Designing a nanobody against bacterial FabZ

The target is the bacterial 3-hydroxyacyl-[acyl-carrier-protein] dehydratase FabZ: MNREALKRIMPHREPMLLLDEAVVVNETTAHATVRLRGDEFFLQGHFPGNPVLPGVIQCEMMAQACAVLLGEGGKKIPYFTGIREAKFRAPIRPGDLLKIEAVLTRTRAPFYFAKAQIRVANRLAAEAEISFALMEDT

The starting nanobody, our first lead, is: QWQLVESGGGLVQAGGSLRLSCTASGFIFSEYWMGWYRQTAGNEREWVAFISPEDIPIYADSVKGRFTISRDNAKNTVYLQMNSLKPEDTAVYYCAAFSPEDFTLSWGQGTPVTVSS

The site lies mostly on the target's strands, where Tyr79, Phe111, Phe113 and Met135 sit among charged residues such as Arg84, Arg106, Arg108 and Glu136, with Ala109 and Pro110 in a loop. Both chains are numbered sequentially, without an antibody scheme, and every mutation is in the nanobody. All structures and binding outcomes here are computed rather than measured.

1. In CDR3, Phe98 rests against the target's Thr81, Phe111 and Phe113. What happens if we change phenylalanine 98 to methionine? Predicted affinity stays about the same, and we keep the starting design. Methionine retains Thr81 and Phe111, which seems sufficient, although Phe113 and some contacts elsewhere drop away.

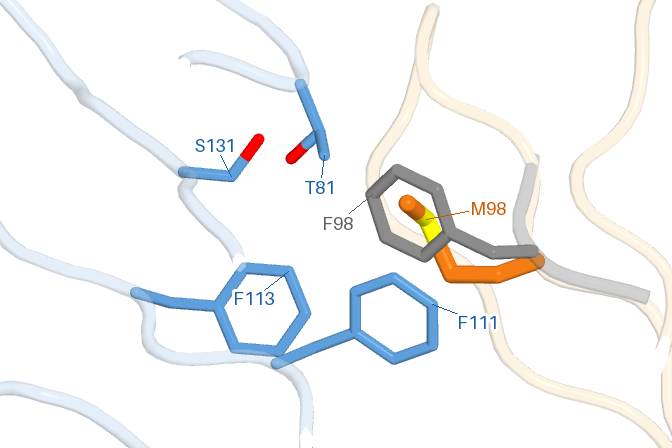
Phenylalanine 98 (old, gray) to methionine (new, orange), with target Thr81, Phe111 and Phe113 in blue. Here and below, any dashes link polar atoms that lie close in one sampled model; the text goes by what most predictions agree on, which may be fewer bonds.

2. What about tryptophan 33 to serine, in CDR1, where the ring touches the target's Tyr79, Thr81, Phe111, Ala133 and Met135? This candidate is predicted to bind far worse. It cannot be placed reliably on the target, so its contacts are unknown, but serine is probably too small to cover this largely hydrophobic patch.

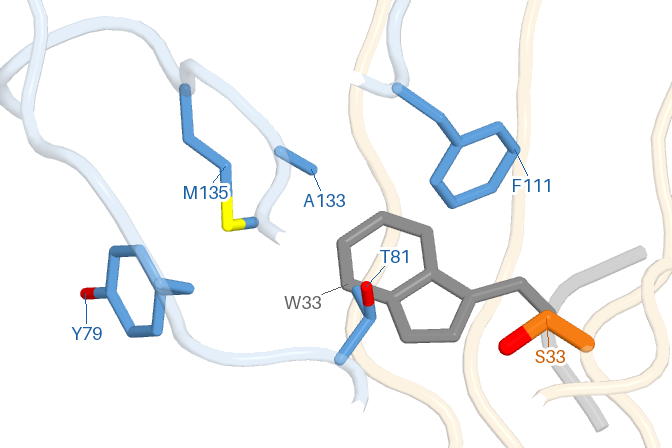
Tryptophan 33 to serine, with target Tyr79, Phe111 and Met135.

3. Phe103 in CDR3 lies across the target's Gly82, Ile83, Arg84, Phe113 and Glu129 through Ser131, and makes a backbone hydrogen bond to Arg106. How does phenylalanine 103 to glutamine fare? Predicted affinity is essentially unchanged. Glutamine touches only Arg84, Phe113 and Ser131, but a new hydrogen bond to Ser131 may compensate.

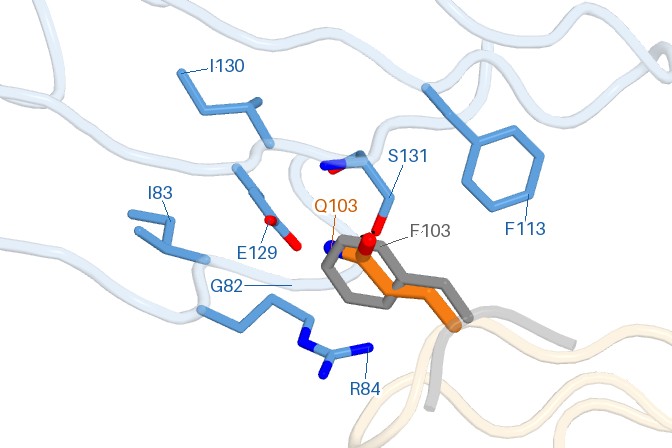
Phenylalanine 103 to glutamine, with target Arg84, Phe113 and Ser131.

4. Starting from those same contacts, what does phenylalanine 103 to leucine do? Again predicted binding holds level, and the current lead stays. Leucine meets the target's Arg84, Phe113 and Ser131 and keeps the backbone bond to Arg106, apparently enough to match phenylalanine.

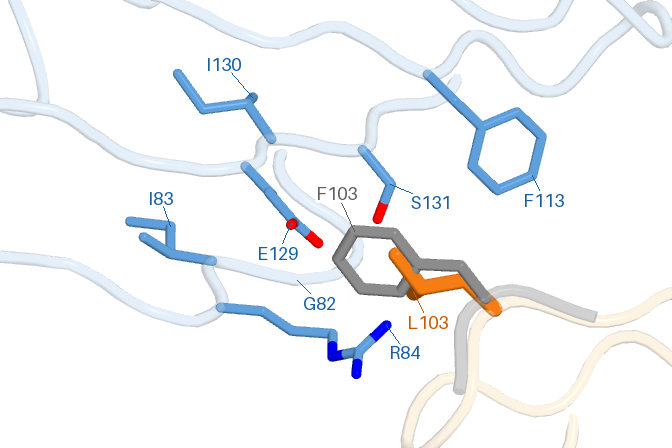
Phenylalanine 103 to leucine, with target Arg84, Phe113 and Ser131.

5. What if we pair phenylalanine 103 to tyrosine, at that same patch, with aspartate 102 to glycine, replacing a CDR3 residue that only grazes the target's Arg84? Predicted affinity decreases. Tyrosine keeps the contacts leucine makes, while glycine has no lasting partner. The added hydroxyl or a looser loop could be responsible; we cannot separate them.

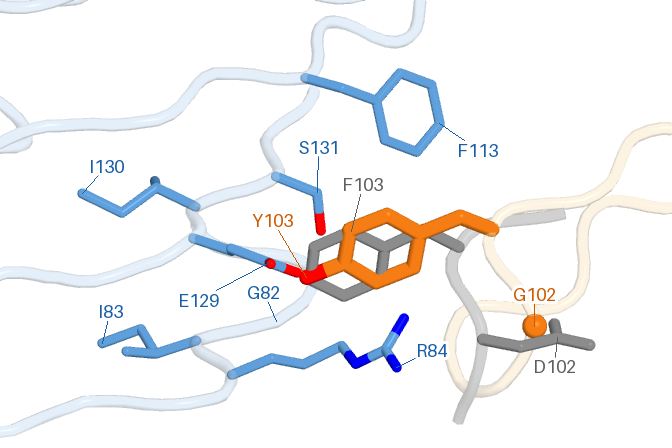
Phenylalanine 103 to tyrosine and aspartate 102 to glycine, with target Arg84, Phe113 and Ser131.

6. Further along CDR3, Leu105 leans on the target's Arg108 and Phe111. What should we expect from leucine 105 to phenylalanine? Predicted affinity increases, and this becomes the current lead. The ring keeps both partners and also reaches the target's Phe113. This wider aromatic packing likely outweighs losses elsewhere, including the hydrogen bond from nanobody Glu54 to target Tyr79.

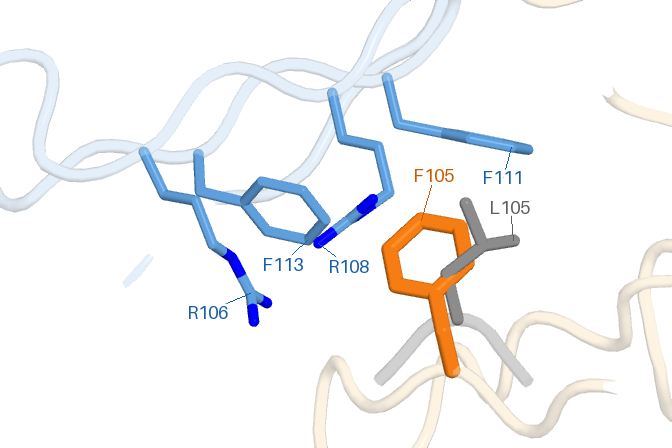
Leucine 105 to phenylalanine, with target Arg108, Phe111 and Phe113.

7. That ring sits against a target arginine and two phenylalanines, so what follows from phenylalanine 105 to glutamate? The candidate is predicted to bind worse. Glutamate forms salt bridges with the target's Arg106 and Arg108 but leaves Phe111 and Phe113. Charge pairs must compete with water, and here they probably cannot repay the lost packing.

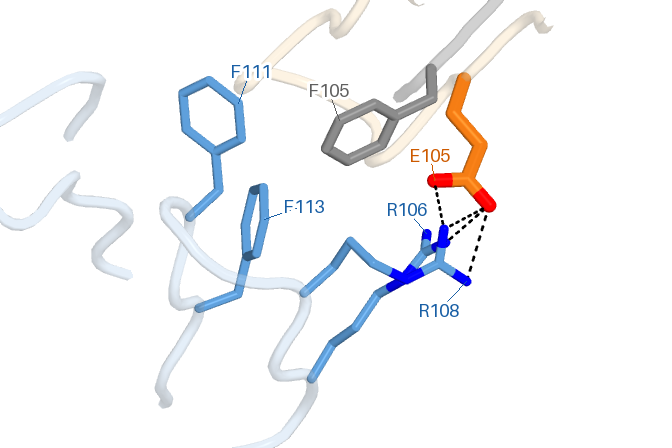
Phenylalanine 105 to glutamate, with target Arg106, Arg108, Phe111 and Phe113.

8. In CDR2, Ile58 contacts the target's Pro110 and Met135. Where does isoleucine 58 to tyrosine take us? Predicted affinity decreases. Tyrosine holds Met135 but loses Pro110, suggesting that a long ring fits here less well than a compact, branched side chain.

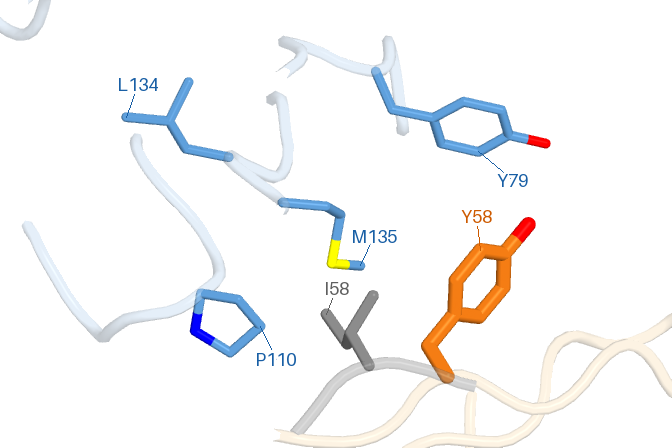
Isoleucine 58 to tyrosine, with target Pro110 and Met135.

9. The current lead's Phe98 touches the target's Phe111 and Phe113. What comes of phenylalanine 98 to glutamate? It is predicted to bind worse. Glutamate still meets both rings, but nanobody Phe105 loses its contact with Phe113. Given the earlier tolerance of methionine, the likely problem is a charge in hydrophobic surroundings.

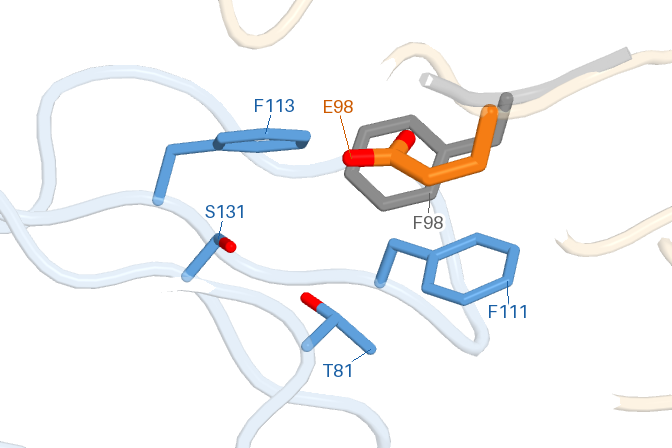
Phenylalanine 98 to glutamate, with target Phe111 and Phe113.

10. In CDR3, Pro100 just brushes the target's Thr81 and Gly82, while Phe103 covers the patch around target Arg84, Phe113 and Ser131. What do proline 100 to valine and phenylalanine 103 to tryptophan do together? Predicted affinity increases, and both enter the current lead. Valine settles against Thr81, while tryptophan preserves the broad packing and adds a hydrogen bond to Ser131. Either could contribute.

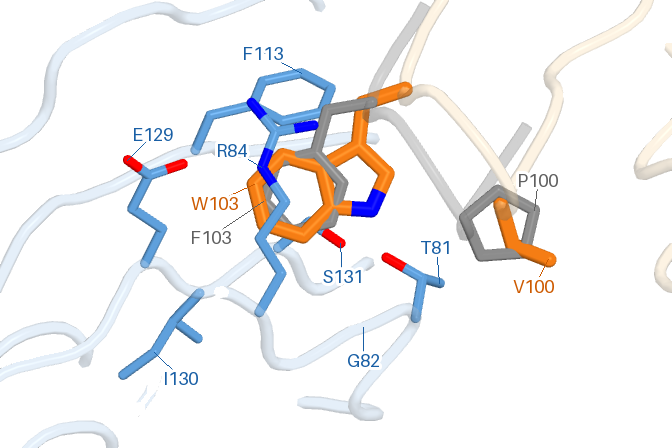
Proline 100 to valine and phenylalanine 103 to tryptophan, with target Thr81, Arg84, Phe113 and Ser131.

11. With that packing and hydrogen bond in place, how does tryptophan 103 to tyrosine compare? Predicted affinity decreases. Tyrosine still bonds to the target's Ser131 and Arg106 but misses Gly82, Glu129 and Ile130, so tryptophan's broader ring seems to matter.

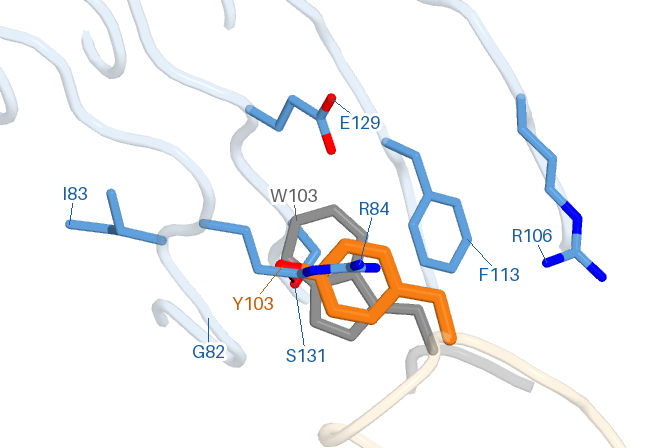
Tryptophan 103 to tyrosine, with target Gly82, Arg84, Glu129 and Ser131.

12. The current lead's Phe105 now touches the target's Arg106, Arg108, Phe111 and Phe113, beside the patch under its Trp103. What if we combine tryptophan 103 to glutamine with phenylalanine 105 to leucine? The pair is predicted to bind far worse. Glutamine keeps the target's Arg84, Phe113 and the Ser131 bond, while leucine reaches only Arg108. Thinner packing at both positions is the likely cause.

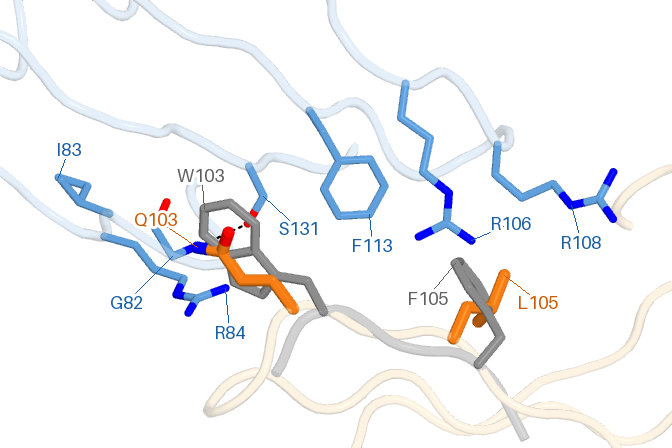
Tryptophan 103 to glutamine and phenylalanine 105 to leucine, with target Arg84, Arg108, Phe113 and Ser131.

13. And tryptophan 103 to glutamine alone, on the same patch? Predicted affinity decreases, though less steeply. Glutamine hydrogen bonds to the target's Arg84 and Ser131 but gives up Gly82, Glu129 and Ile130. Tryptophan's advantage may lie in combining coverage with a hydrogen bond, and the milder loss here supports a separate role for nanobody Phe105.

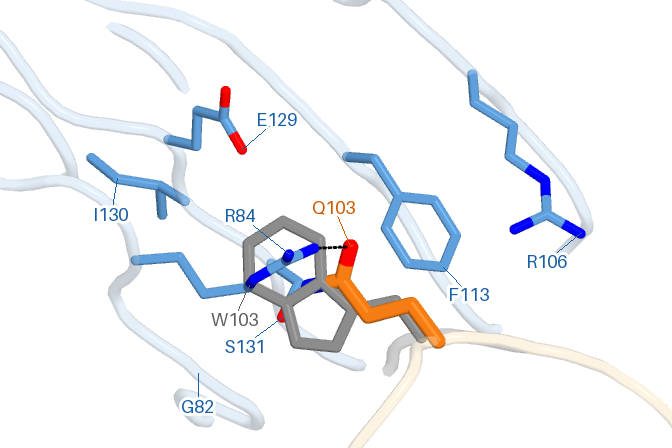
Tryptophan 103 to glutamine, with target Arg84, Phe113 and Ser131.

14. Back in CDR2, against the target's Pro110 and Met135, what does isoleucine 58 to threonine bring? This candidate is predicted to bind better and becomes the current lead. Threonine keeps both contacts and hydrogen bonds to the backbone of target Leu134. Nanobody Tyr59 gains backbone bonds to target Lys76 and Glu136, while nanobody Asp61 loses both a salt bridge with Lys76 and an unfavorable approach to Glu136. A small, branched, polar residue plausibly seats this stretch more closely.

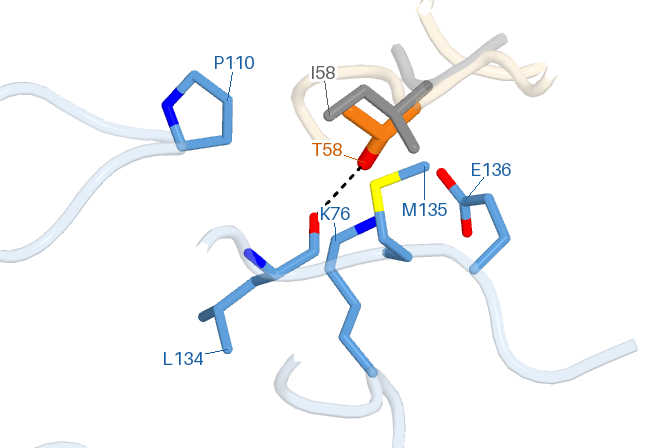
Isoleucine 58 to threonine, with target Pro110, Leu134 and Met135.

15. Nanobody Trp33 still spans the target's Tyr79, Thr81, Phe111, Ala133 and Met135. What is the effect of tryptophan 33 to proline? Predicted affinity decreases sharply. Proline makes only glancing contact with Phe111. As with serine, the missing ring is the probable reason, and proline may also distort CDR1.

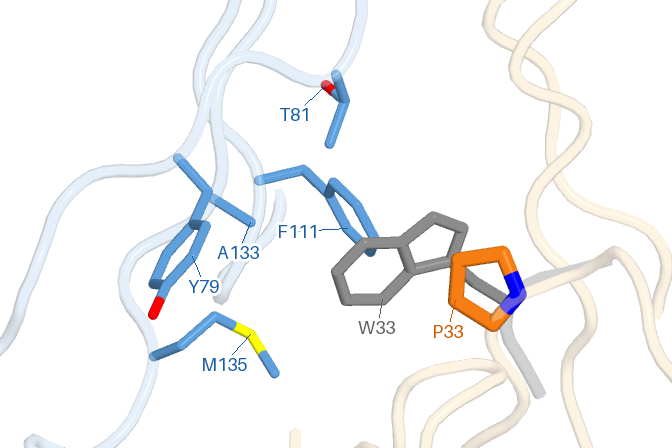
Tryptophan 33 to proline, with target Tyr79, Phe111 and Met135.

16. Phe50 in CDR2 meets the target's Pro110 and Phe111, and Phe98 in CDR3 meets Phe111 and Phe113. How about phenylalanine 50 to valine with phenylalanine 98 to serine? The result is predicted to bind worse. Valine keeps both partners, but serine has no stable contact, and nanobody Trp103 loses the target's Gly82, Arg84 and Glu129. CDR3 may have lost support, though neither mutation is tested alone.

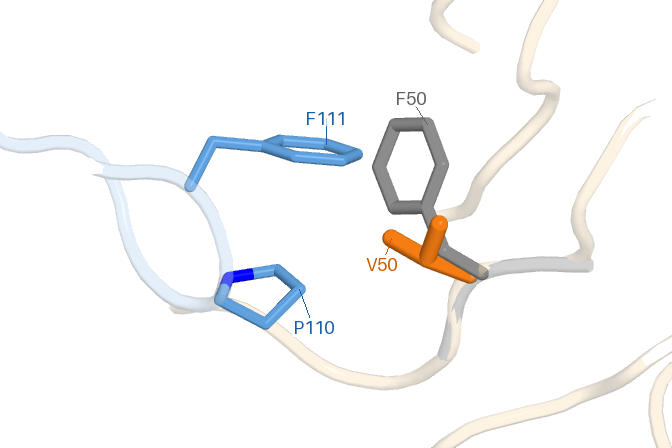
Phenylalanine 50 to valine, with target Pro110 and Phe111.

17. What if we change phenylalanine 50 to tryptophan, against the target's Pro110 and Phe111, together with aspartate 102 to glycine, at the fringe of target Arg84? Predicted affinity decreases greatly. Both positions keep their partners, so the contacts do not explain it. Crowding at 50 is possible, as is flexibility at 102, since both candidates carrying that glycine fall behind.

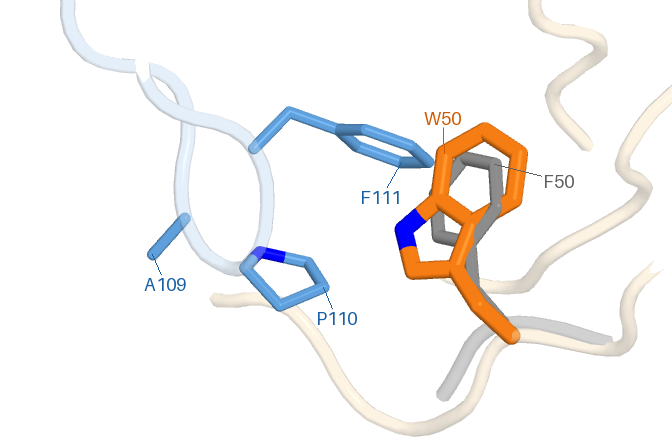
Phenylalanine 50 to tryptophan, with target Ala109, Pro110 and Phe111.

The best design overall is candidate 14: QWQLVESGGGLVQAGGSLRLSCTASGFIFSEYWMGWYRQTAGNEREWVAFISPEDIPTYADSVKGRFTISRDNAKNTVYLQMNSLKPEDTAVYYCAAFSVEDWTFSWGQGTPVTVSS

It carries isoleucine 58 to threonine, proline 100 to valine, phenylalanine 103 to tryptophan and leucine 105 to phenylalanine. It is predicted to bind far better than the start, and its interface is modelled with confidence.

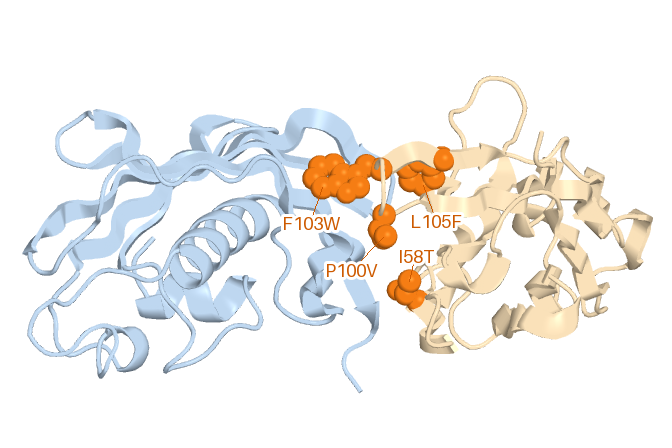
The final complex, with the target pale blue, the nanobody pale orange and the side chains that differ from the start as orange spheres.

So what does this target want from a binder? The predictions favor broad aromatic side chains: Trp33 over the target's Tyr79, Phe111 and Met135; Trp103 across the strands, bonded to target Ser131; and Phe105 against target Arg108, Phe111 and Phe113. At nanobody position 58 they favor compact threonine, which packs while bonding to the target's backbone, and at 98 a hydrophobic residue such as phenylalanine or methionine. The nanobody's Phe50 and Val100 add packing, though their individual worth is untested, and its framework residues Tyr37 and Trp47 hold the target's loop.

The predictions argue against shrinking the nanobody's Trp33, trading Trp103 for tyrosine or glutamine, placing tyrosine at 58, or putting glutamate at 98 or 105, even where salt bridges form. Glycine at 102, serine at 98 and replacements at 50 call for caution, on evidence from paired mutations only. Across these models, new polar contacts help when the packing around them is preserved.